Side-chain choices for an antibody against a DUF493 protein

The target is a DUF493 domain-containing protein from Bacteroidota: MQKENKDPYSNLKTRLAETNDWPSQYLYKFIYLSNPSNIEKLKDIFKPTDAKFNIKNSKNNKYTSVSVRITAKNPDLVIRYYKKVNEQIENVILL

The starting antibody Fv is: VH: EVTLKESGPALVKPTQTLTLTCTFSGFSEPSDEVLIGWIRQPPGKALEWLANILRFGLPYYNPSLKNRLTISKDTSKNQVVLTMTNMDPVDTATYYCARIHEPWLDVWGQGTMVTVSS VL: DIQMTQSPSSLSASVGDRVTITCLASEDILALLAWYQQKPGKAPKLLIYAADDLQSGVPSRFSGSGSGTDYTLTISSLQPEDFATYYCQQVYKYPWTFGGGTKVEIK

A model of the two together, with the target as the first chain:
Amino acid sequence: MQKENKDPYSNLKTRLAETNDWPSQYLYKFIYLSNPSNIEKLKDIFKPTDAKFNIKNSKNNKYTSVSVRITAKNPDLVIRYYKKVNEQIENVILL
Amino acid sequence: EVTLKESGPALVKPTQTLTLTCTFSGFSEPSDEVLIGWIRQPPGKALEWLANILRFGLPYYNPSLKNRLTISKDTSKNQVVLTMTNMDPVDTATYYCARIHEPWLDVWGQGTMVTVSS
Amino acid sequence: DIQMTQSPSSLSASVGDRVTITCLASEDILALLAWYQQKPGKAPKLLIYAADDLQSGVPSRFSGSGSGTDYTLTISSLQPEDFATYYCQQVYKYPWTFGGGTKVEIK
């Protein structure tokens, strides 16, 4: 087993498998710039899922906090959507 | 009350690996959901962000430190561990851990001074 | 990487003075900016988040303003406990970066 942590998702996969029974609810938390097209892109990415969105603007609308809740079959599905978001949406902070 | 405390060696020789531990307590959320960042400050100089460890151990690193950094979380001990390889005298600094509260660094540890010299 | 340029690097002021510190980002950071206070030998303390939101427990004489690339920290009436070094920080994109600091000294 490699001990180097070069893949940001390798520890996440292992930890998710250890801490949850699958299928399970998973909650994504994203911080990104207020941009209507980014929210629509996010909705398009999660369209194949049962995603439920909670979108909150910061005080004075400086940034947007988006929570996305899905039913995930396994840890690989969770990671797949992290990768899709990272690939398709600019200027997103994952939490 | 949320608290963080850094621990590790005060003196490290060049080329050695530094291991720092951030022990956190007083959080209401589960340890897997605790977000911690590491920041350093050379004497008399500005703050430099090093790494974050996010939910379930998802890490992000300052690319200027190449592949020298590794960050991990031990939830059984409420600890975050930062490892930095190939230490050099220019890495002499006070090292802080801090809570990330979406996405702000709102609670800081007191810091630990690490001197790198032969 | 986003460069954060603070000015001035130091200033001298008297108790009761109005003090302003500026922070310039090398690109638009959309108000994803924090201000910190640091006293000698102590950890930084968060003062302002999201450019203009006051952190809990911070006196109302501190305020933040700005947008785009230009941000300002203001202390409306300087108090003896406000002599410290102040840093800005952006959290808009990785790597997160800090300004070089502004040392506020007693005149």

The site includes the target's helical residues Y9, L12, R15 and L16, strand residues Y26, K29, I31, L33 and Y63, and loop residues P8, K62, N91, I93 and L95. Antibody residues are marked heavy-chain or light-chain, unmarked residues belong to the target, and numbering runs sequentially along each chain. Every structure and binding effect here is computed rather than measured. Each variant is compared with the working design, the best so far, which is initially the starting antibody.

Heavy-chain W104, in CDR-H3, lies against the target's Y63 and hydrogen-bonds to it. Is the variant with W to F at position 104 a stronger or a weaker predicted binder?

Result: Neither, so tryptophan stays. Phenylalanine keeps the packing without the hydrogen bond, while heavy-chain E102 loses a salt bridge to K29 and light-chain D53 gains one to K62. An aromatic ring may be enough here.

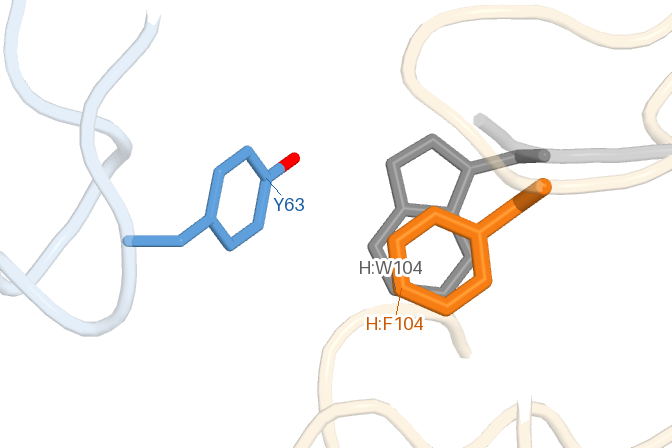
Heavy-chain W to F at position 104 beside Y63, with the old side chain gray, the new one orange and the target blue. These views use one predicted model apiece and draw its polar contacts as dashes; the description keeps to bonds found in a majority of the models.

Light-chain A31, in CDR-L1, rests against K62. What is the predicted verdict on A to W at position 31: tighter, looser or the same binding?

Result: About the same, and alanine stays. Tryptophan also rests against K62, and light-chain D53 gains a salt bridge to that lysine. The large ring finds no further partner, which may be why it adds nothing.

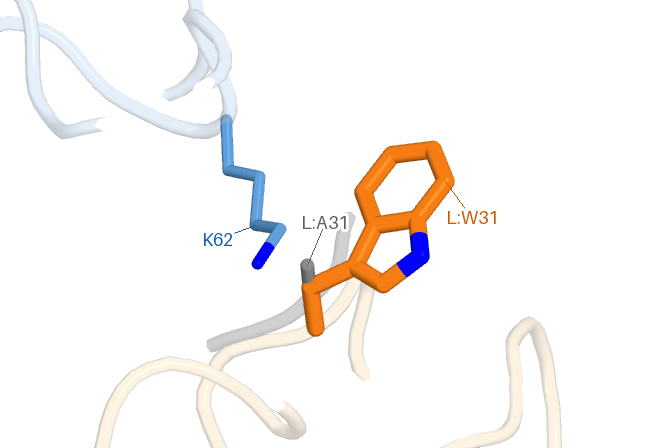
Light-chain A to W at position 31, with target K62.

Heavy-chain L58, in CDR-H2, sits against P8 and Y9. With L to W at position 58, is the antibody expected to bind more tightly or more loosely?

Result: More loosely. The variant cannot be placed reliably on the target, so its contacts are unknown. Tryptophan may be too bulky for the space leucine occupies.

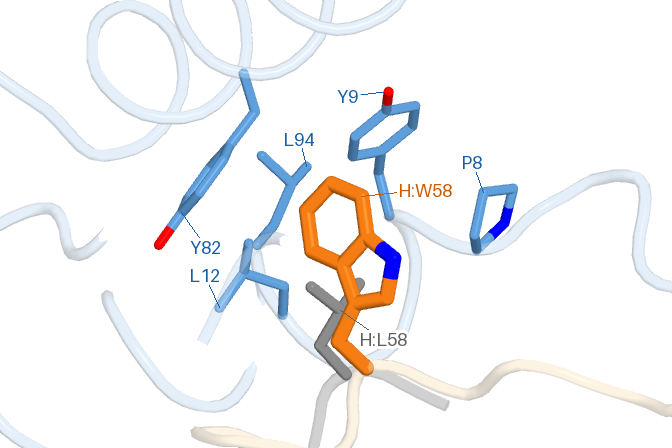
Heavy-chain L to W at position 58, with target P8, Y9, L12, Y82 and L94.

Light-chain Y92, in CDR-L3, touches L33 and N91 and hydrogen-bonds to the latter. Would Y to L at position 92 improve predicted binding?

Result: Yes, and leucine enters the working design. It keeps only the packing against N91. Elsewhere, heavy-chain P103 meets I93 and heavy-chain E102 loses its salt bridge to K29. The smaller side chain may let neighboring loops settle differently, though its own contacts do not explain the gain.

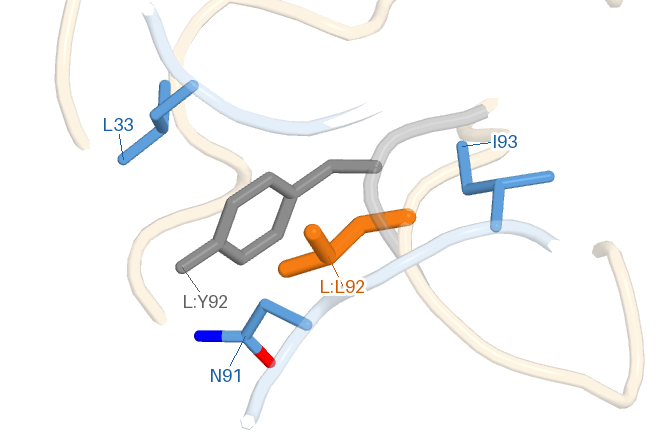
Light-chain Y to L at position 92, with target L33, N91 and I93.

Heavy-chain L58 now lies against Y9 and L12. Does L to Q at position 58 make a stronger or a weaker predicted binder?

Result: A far weaker one, with no dependable bound structure. Glutamine is close to leucine in size but brings a polar amide to a nonpolar patch. Taken with tryptophan, it suggests that both shape and hydrophobicity matter here.

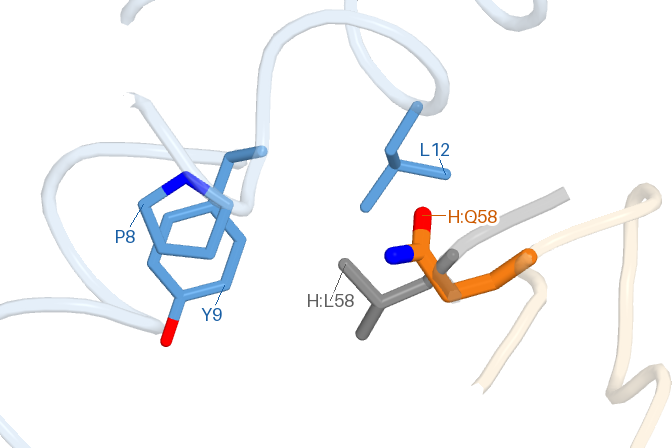
Heavy-chain L to Q at position 58, with target P8, Y9 and L12.

Heavy-chain R55, in CDR-H2, hydrogen-bonds to the backbone of L27, touches L95 and sits near the similarly charged K29. Is modelled binding tighter, looser or the same with R to K at position 55?

Result: Much the same, so arginine stays. Lysine preserves the hydrogen bond and the L95 contact, and so appears able to do the same job. Heavy-chain F56 also reaches R15, and heavy-chain E102 regains its salt bridge to K29.

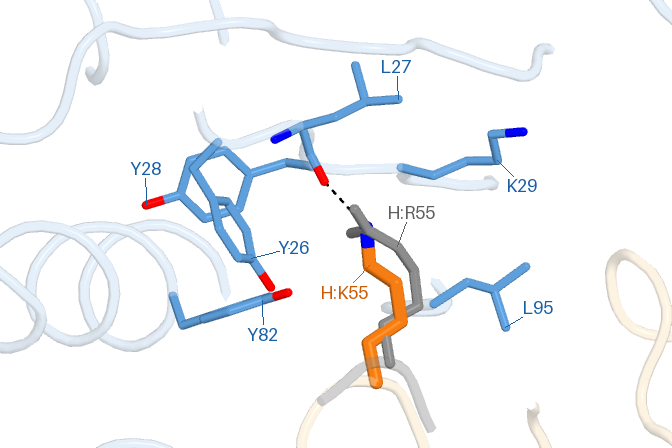
Heavy-chain R to K at position 55, with target L27, K29 and L95.

Light-chain A50, in CDR-L2, just grazes K62 and Y63. Should we expect A to D at position 50 to make the antibody bind more tightly or more loosely?

Result: Far more loosely, and the modelled complex is too uncertain to read. Despite the nearby lysine, there may be too little room or water for a carboxylate.

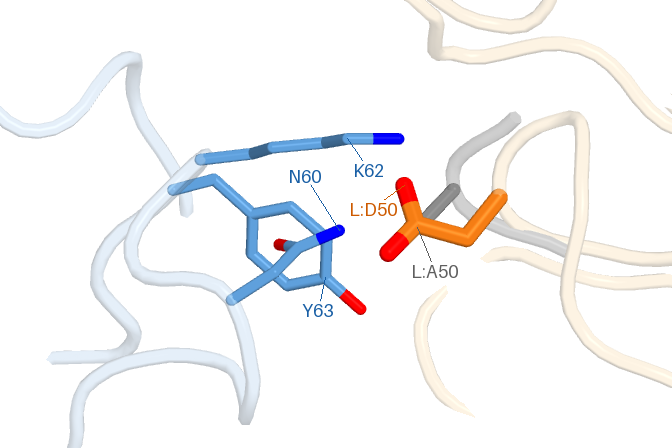
Light-chain A to D at position 50, with target N60, K62 and Y63.

The same light-chain alanine, at the edge of K62 and Y63, can take a neutral replacement. Would A to Q at position 50 improve on the working design?

Result: No, it is a large predicted setback, again without a trustworthy placement. Charge alone cannot account for both losses. Aspartate and glutamine are each larger and more polar than alanine, so crowding or burial of polar atoms is a likelier cause.

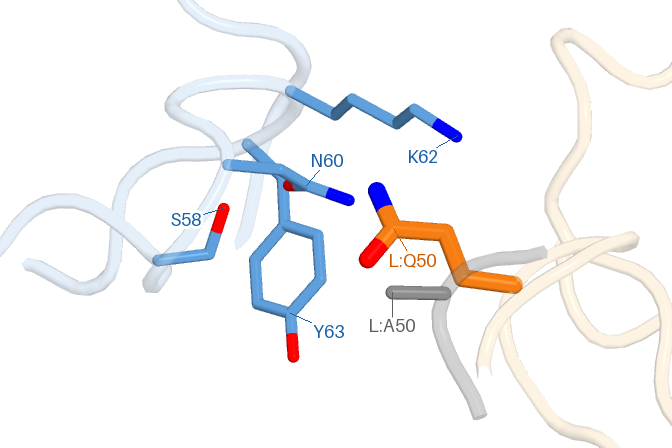
Light-chain A to Q at position 50, with target S58, N60, K62 and Y63.

Heavy-chain F56, in CDR-H2, nestles among L12, L16 and Y26. Which better describes the variant with F to L at position 56, a stronger predicted binder or a weaker one?

Result: A weaker one. Leucine retains only Y26, and heavy-chain T75 loses its hydrogen bond to R15. The broader ring probably bridges helix and strand in a way leucine cannot.

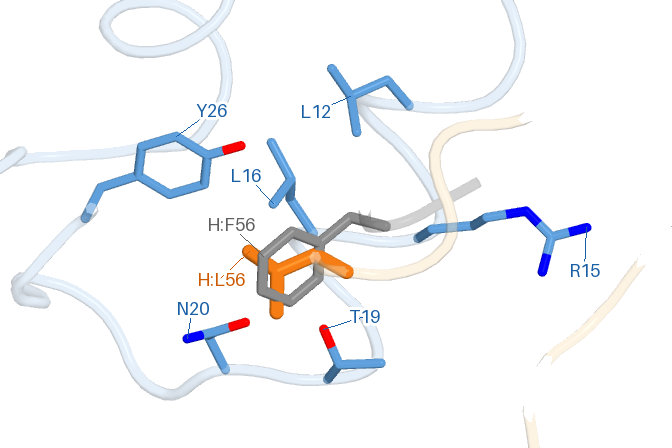
Heavy-chain F to L at position 56, with target L12, R15, L16 and Y26.

Light-chain L92 leans on N91. For L to N at position 92, is the prediction tighter, looser or unchanged binding?

Result: Looser. Asparagine only brushes N91 and I93, and new contacts from heavy-chain L54 and heavy-chain Y60 to L94 do not compensate. Since leucine also outranks tyrosine, a medium-sized nonpolar side chain seems to suit this position.

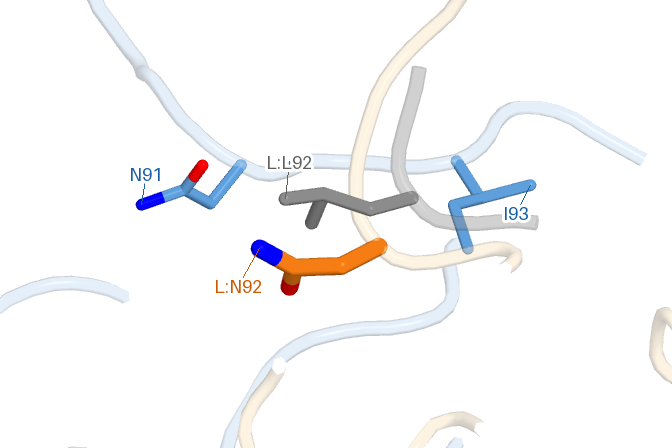
Light-chain L to N at position 92, with target N91 and I93.

Heavy-chain G57, in CDR-H2, makes only faint contact with N11. With G to S at position 57, is the target predicted to be held more tightly or more loosely?

Result: Neither, and glycine stays. Serine skims N11 and R15, apparently small enough to fit without adding a useful interaction.

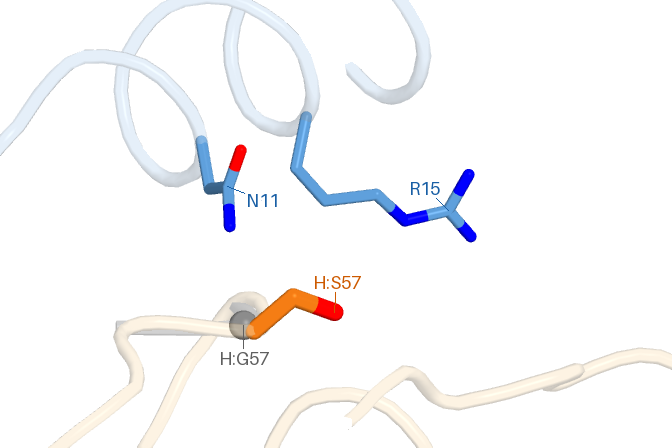
Heavy-chain G to S at position 57, with target N11 and R15.

Heavy-chain E102, in CDR-H3, makes a backbone hydrogen bond with Y63. Would adopting E to N at position 102 improve predicted binding?

Result: No, it is a major setback, and no reliable bound arrangement emerges. A backbone bond does not explain such dependence on the side chain. Glutamate's charge and reach may matter, since it pairs with K29 in some of the other models.

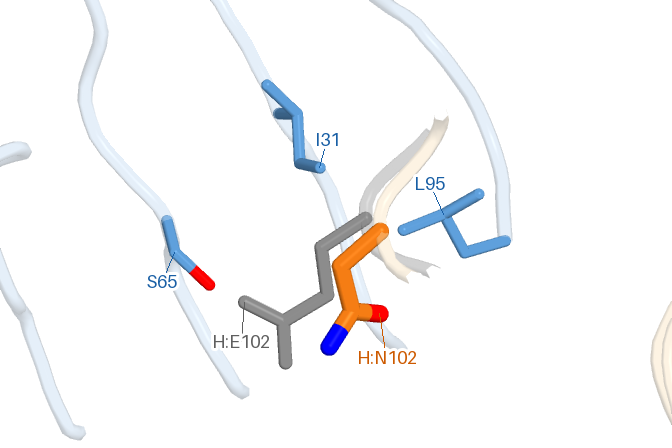
Heavy-chain E to N at position 102, with target I31, S65 and L95.

Light-chain L30, in CDR-L1, contacts L33 and N91. What is the verdict on L to F at position 30: tighter, looser or the same computed binding?

Result: About the same, so leucine stays. Phenylalanine keeps L33 and gives up N91, suggesting that either hydrophobic side chain covers L33 adequately.

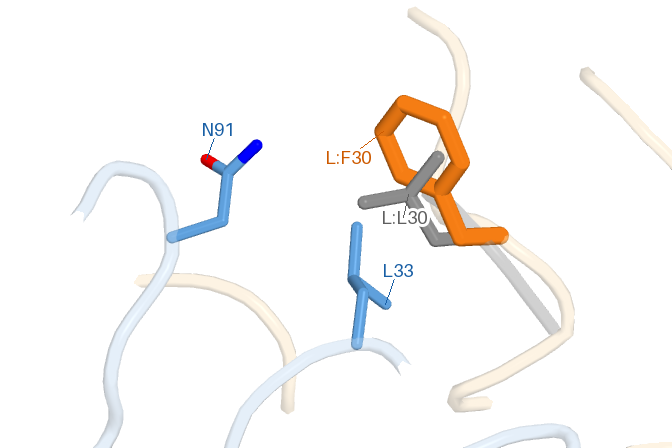
Light-chain L to F at position 30, with target L33 and N91.

Heavy-chain P59, in CDR-H2, rests on the target's P8. Is the variant with P to A at position 59 expected to be a stronger binder or a weaker one?

Result: A far stronger one, and it becomes the working design. Alanine forms a backbone-to-backbone hydrogen bond with P8, while heavy-chain R55 gains packing against K29 and heavy-chain L58 against L94. Proline has no backbone NH to donate, so supplying one plausibly explains the gain.

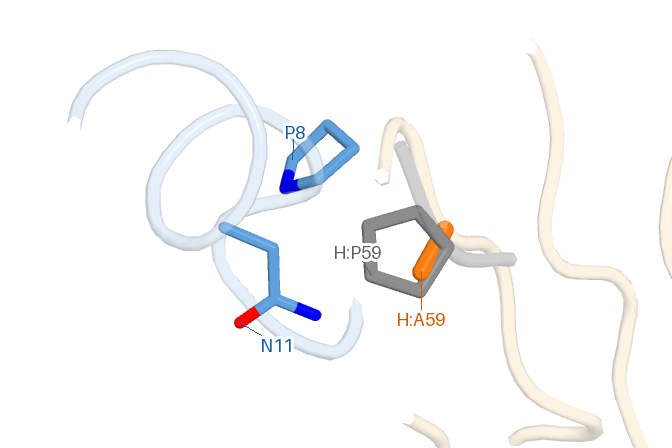
Heavy-chain P to A at position 59, with target P8 and N11.

Next along the loop, heavy-chain Y60 also lies against P8. Does the variant with Y to M at position 60 bind more tightly or more loosely in the prediction?

Result: Far more loosely. Methionine hardly reaches P8, although heavy-chain L58 picks up Y82. Aromatic rings stack well on proline, and a flexible chain probably cannot replace that flat face.

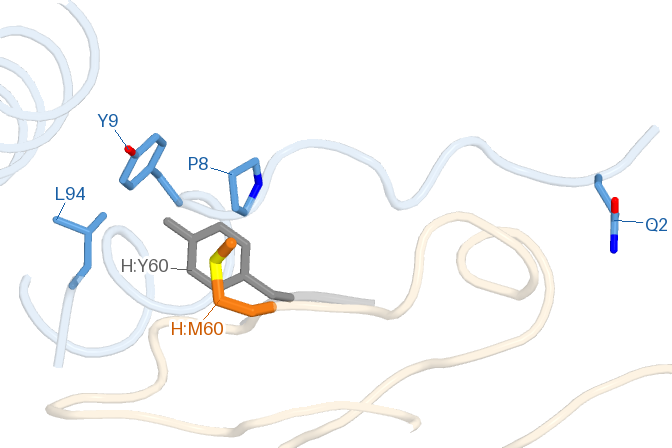
Heavy-chain Y to M at position 60, with target P8, Y9 and L94.

Light-chain L92 still sits against N91. Would L to G at position 92 be a predicted improvement?

Result: No, a setback. Glycine makes only glancing contact with N91 and I93, and light-chain Y94 takes the place of heavy-chain P103 against I93. This again suggests that leucine's moderate nonpolar bulk is useful.

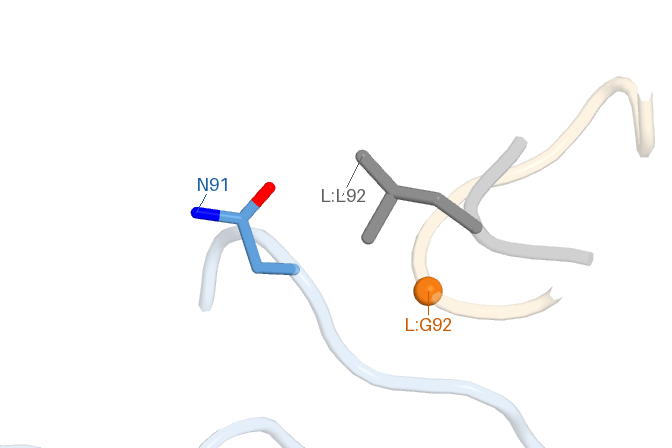
Light-chain L to G at position 92, with target N91.

Light-chain L32, in CDR-L1, touches Y63. Does L to F at position 32 give a stronger or a weaker modelled binder?

Result: A stronger one, and phenylalanine joins the working design. It contacts I31, Y32, Y63 and I93, with a backbone hydrogen bond to Y63. Heavy-chain N67 gains contact with N5 and heavy-chain E102 with I31, while heavy-chain F56 loses L12 and heavy-chain L58 loses L94. The ring likely fills a hydrophobic patch that leucine only partly covers.

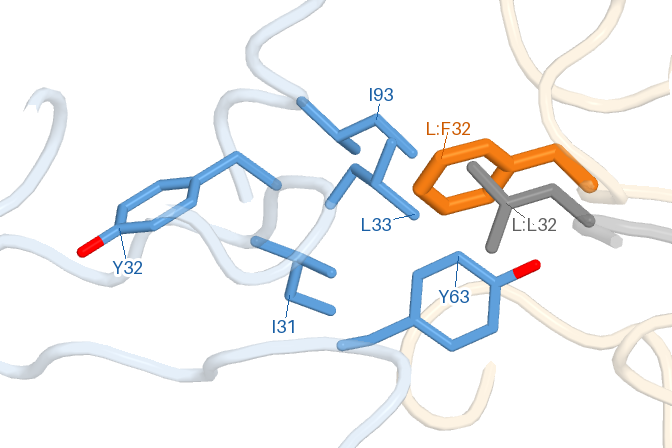
Light-chain L to F at position 32, with target I31, Y32, Y63 and I93.

Heavy-chain G57 now lies just within reach of P8, N11 and L12. Is predicted binding tighter, looser or the same with G to V at position 57?

Result: Looser, so glycine stays. Valine presses against R15 and L16, both it and heavy-chain I71 make backbone hydrogen bonds to R15, and heavy-chain E102 pairs with K29. However, heavy-chain D32 loses its salt bridge to R15, heavy-chain R55 leaves L95 and heavy-chain F56 leaves L16. As serine is tolerated, valine's branched bulk probably displaces more useful contacts.

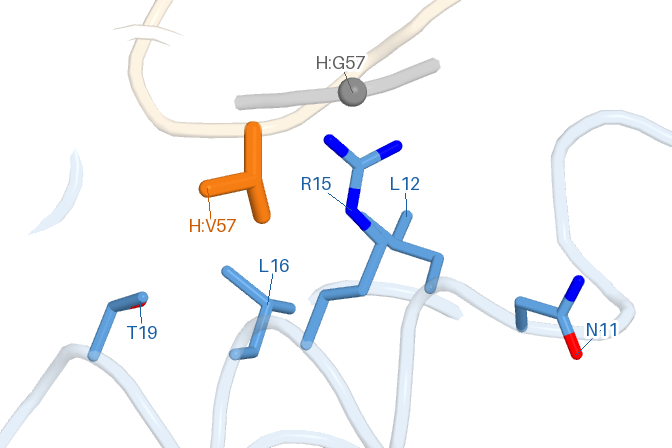
Heavy-chain G to V at position 57, with target N11, L12, R15 and L16.

The best design overall carries light-chain Y to L at position 92, heavy-chain P to A at position 59 and light-chain L to F at position 32. It is predicted to bind far better than the start, and its interface is modelled with confidence.

Its sequence is: VH: EVTLKESGPALVKPTQTLTLTCTFSGFSEPSDEVLIGWIRQPPGKALEWLANILRFGLAYYNPSLKNRLTISKDTSKNQVVLTMTNMDPVDTATYYCARIHEPWLDVWGQGTMVTVSS VL: DIQMTQSPSSLSASVGDRVTITCLASEDILAFLAWYQQKPGKAPKLLIYAADDLQSGVPSRFSGSGSGTDYTLTISSLQPEDFATYYCQQVLKYPWTFGGGTKVEIK

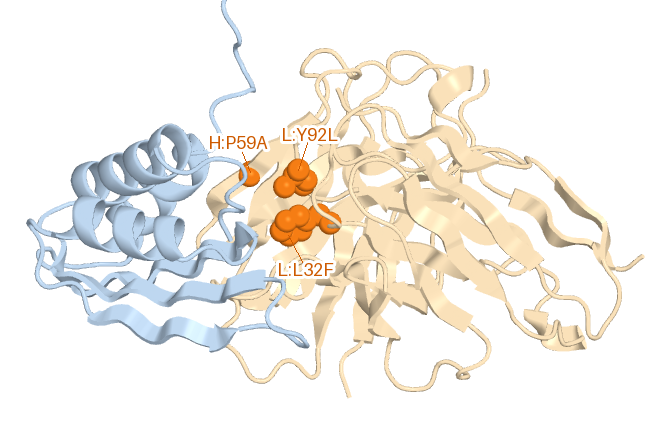
The final complex, with the target pale blue, the antibody pale orange and the replaced side chains as orange spheres.

On the heavy chain, the predictions favor a CDR-H2 fitted closely to the target from P8 to L16. That means an aromatic ring at position 56, leucine rather than tryptophan or glutamine at 58, a free backbone NH at 59 and tyrosine at 60 against P8. Position 57 is best kept small, and 55 accepts arginine or lysine for the bond to L27. In CDR-H3, glutamate is strongly preferred to asparagine at 102, while either tryptophan or phenylalanine serves at 104. The salt bridge from heavy-chain D32 to R15 and the leucines at heavy-chain positions 35 and 54 against L95 also appear in the final model, though no variant tests them directly.

On the light chain, the predictions favor phenylalanine at position 32 to span I31, Y63 and I93, leucine at 92 against N91, and alanine at 50 beside K62 and Y63. Positions 30 and 31 accept larger rings without benefit. The changes to avoid are larger polar residues at light-chain 50, a polar or missing side chain at light-chain 92, branched bulk at heavy-chain 57, and loss of the rings at heavy-chain 56 and 60.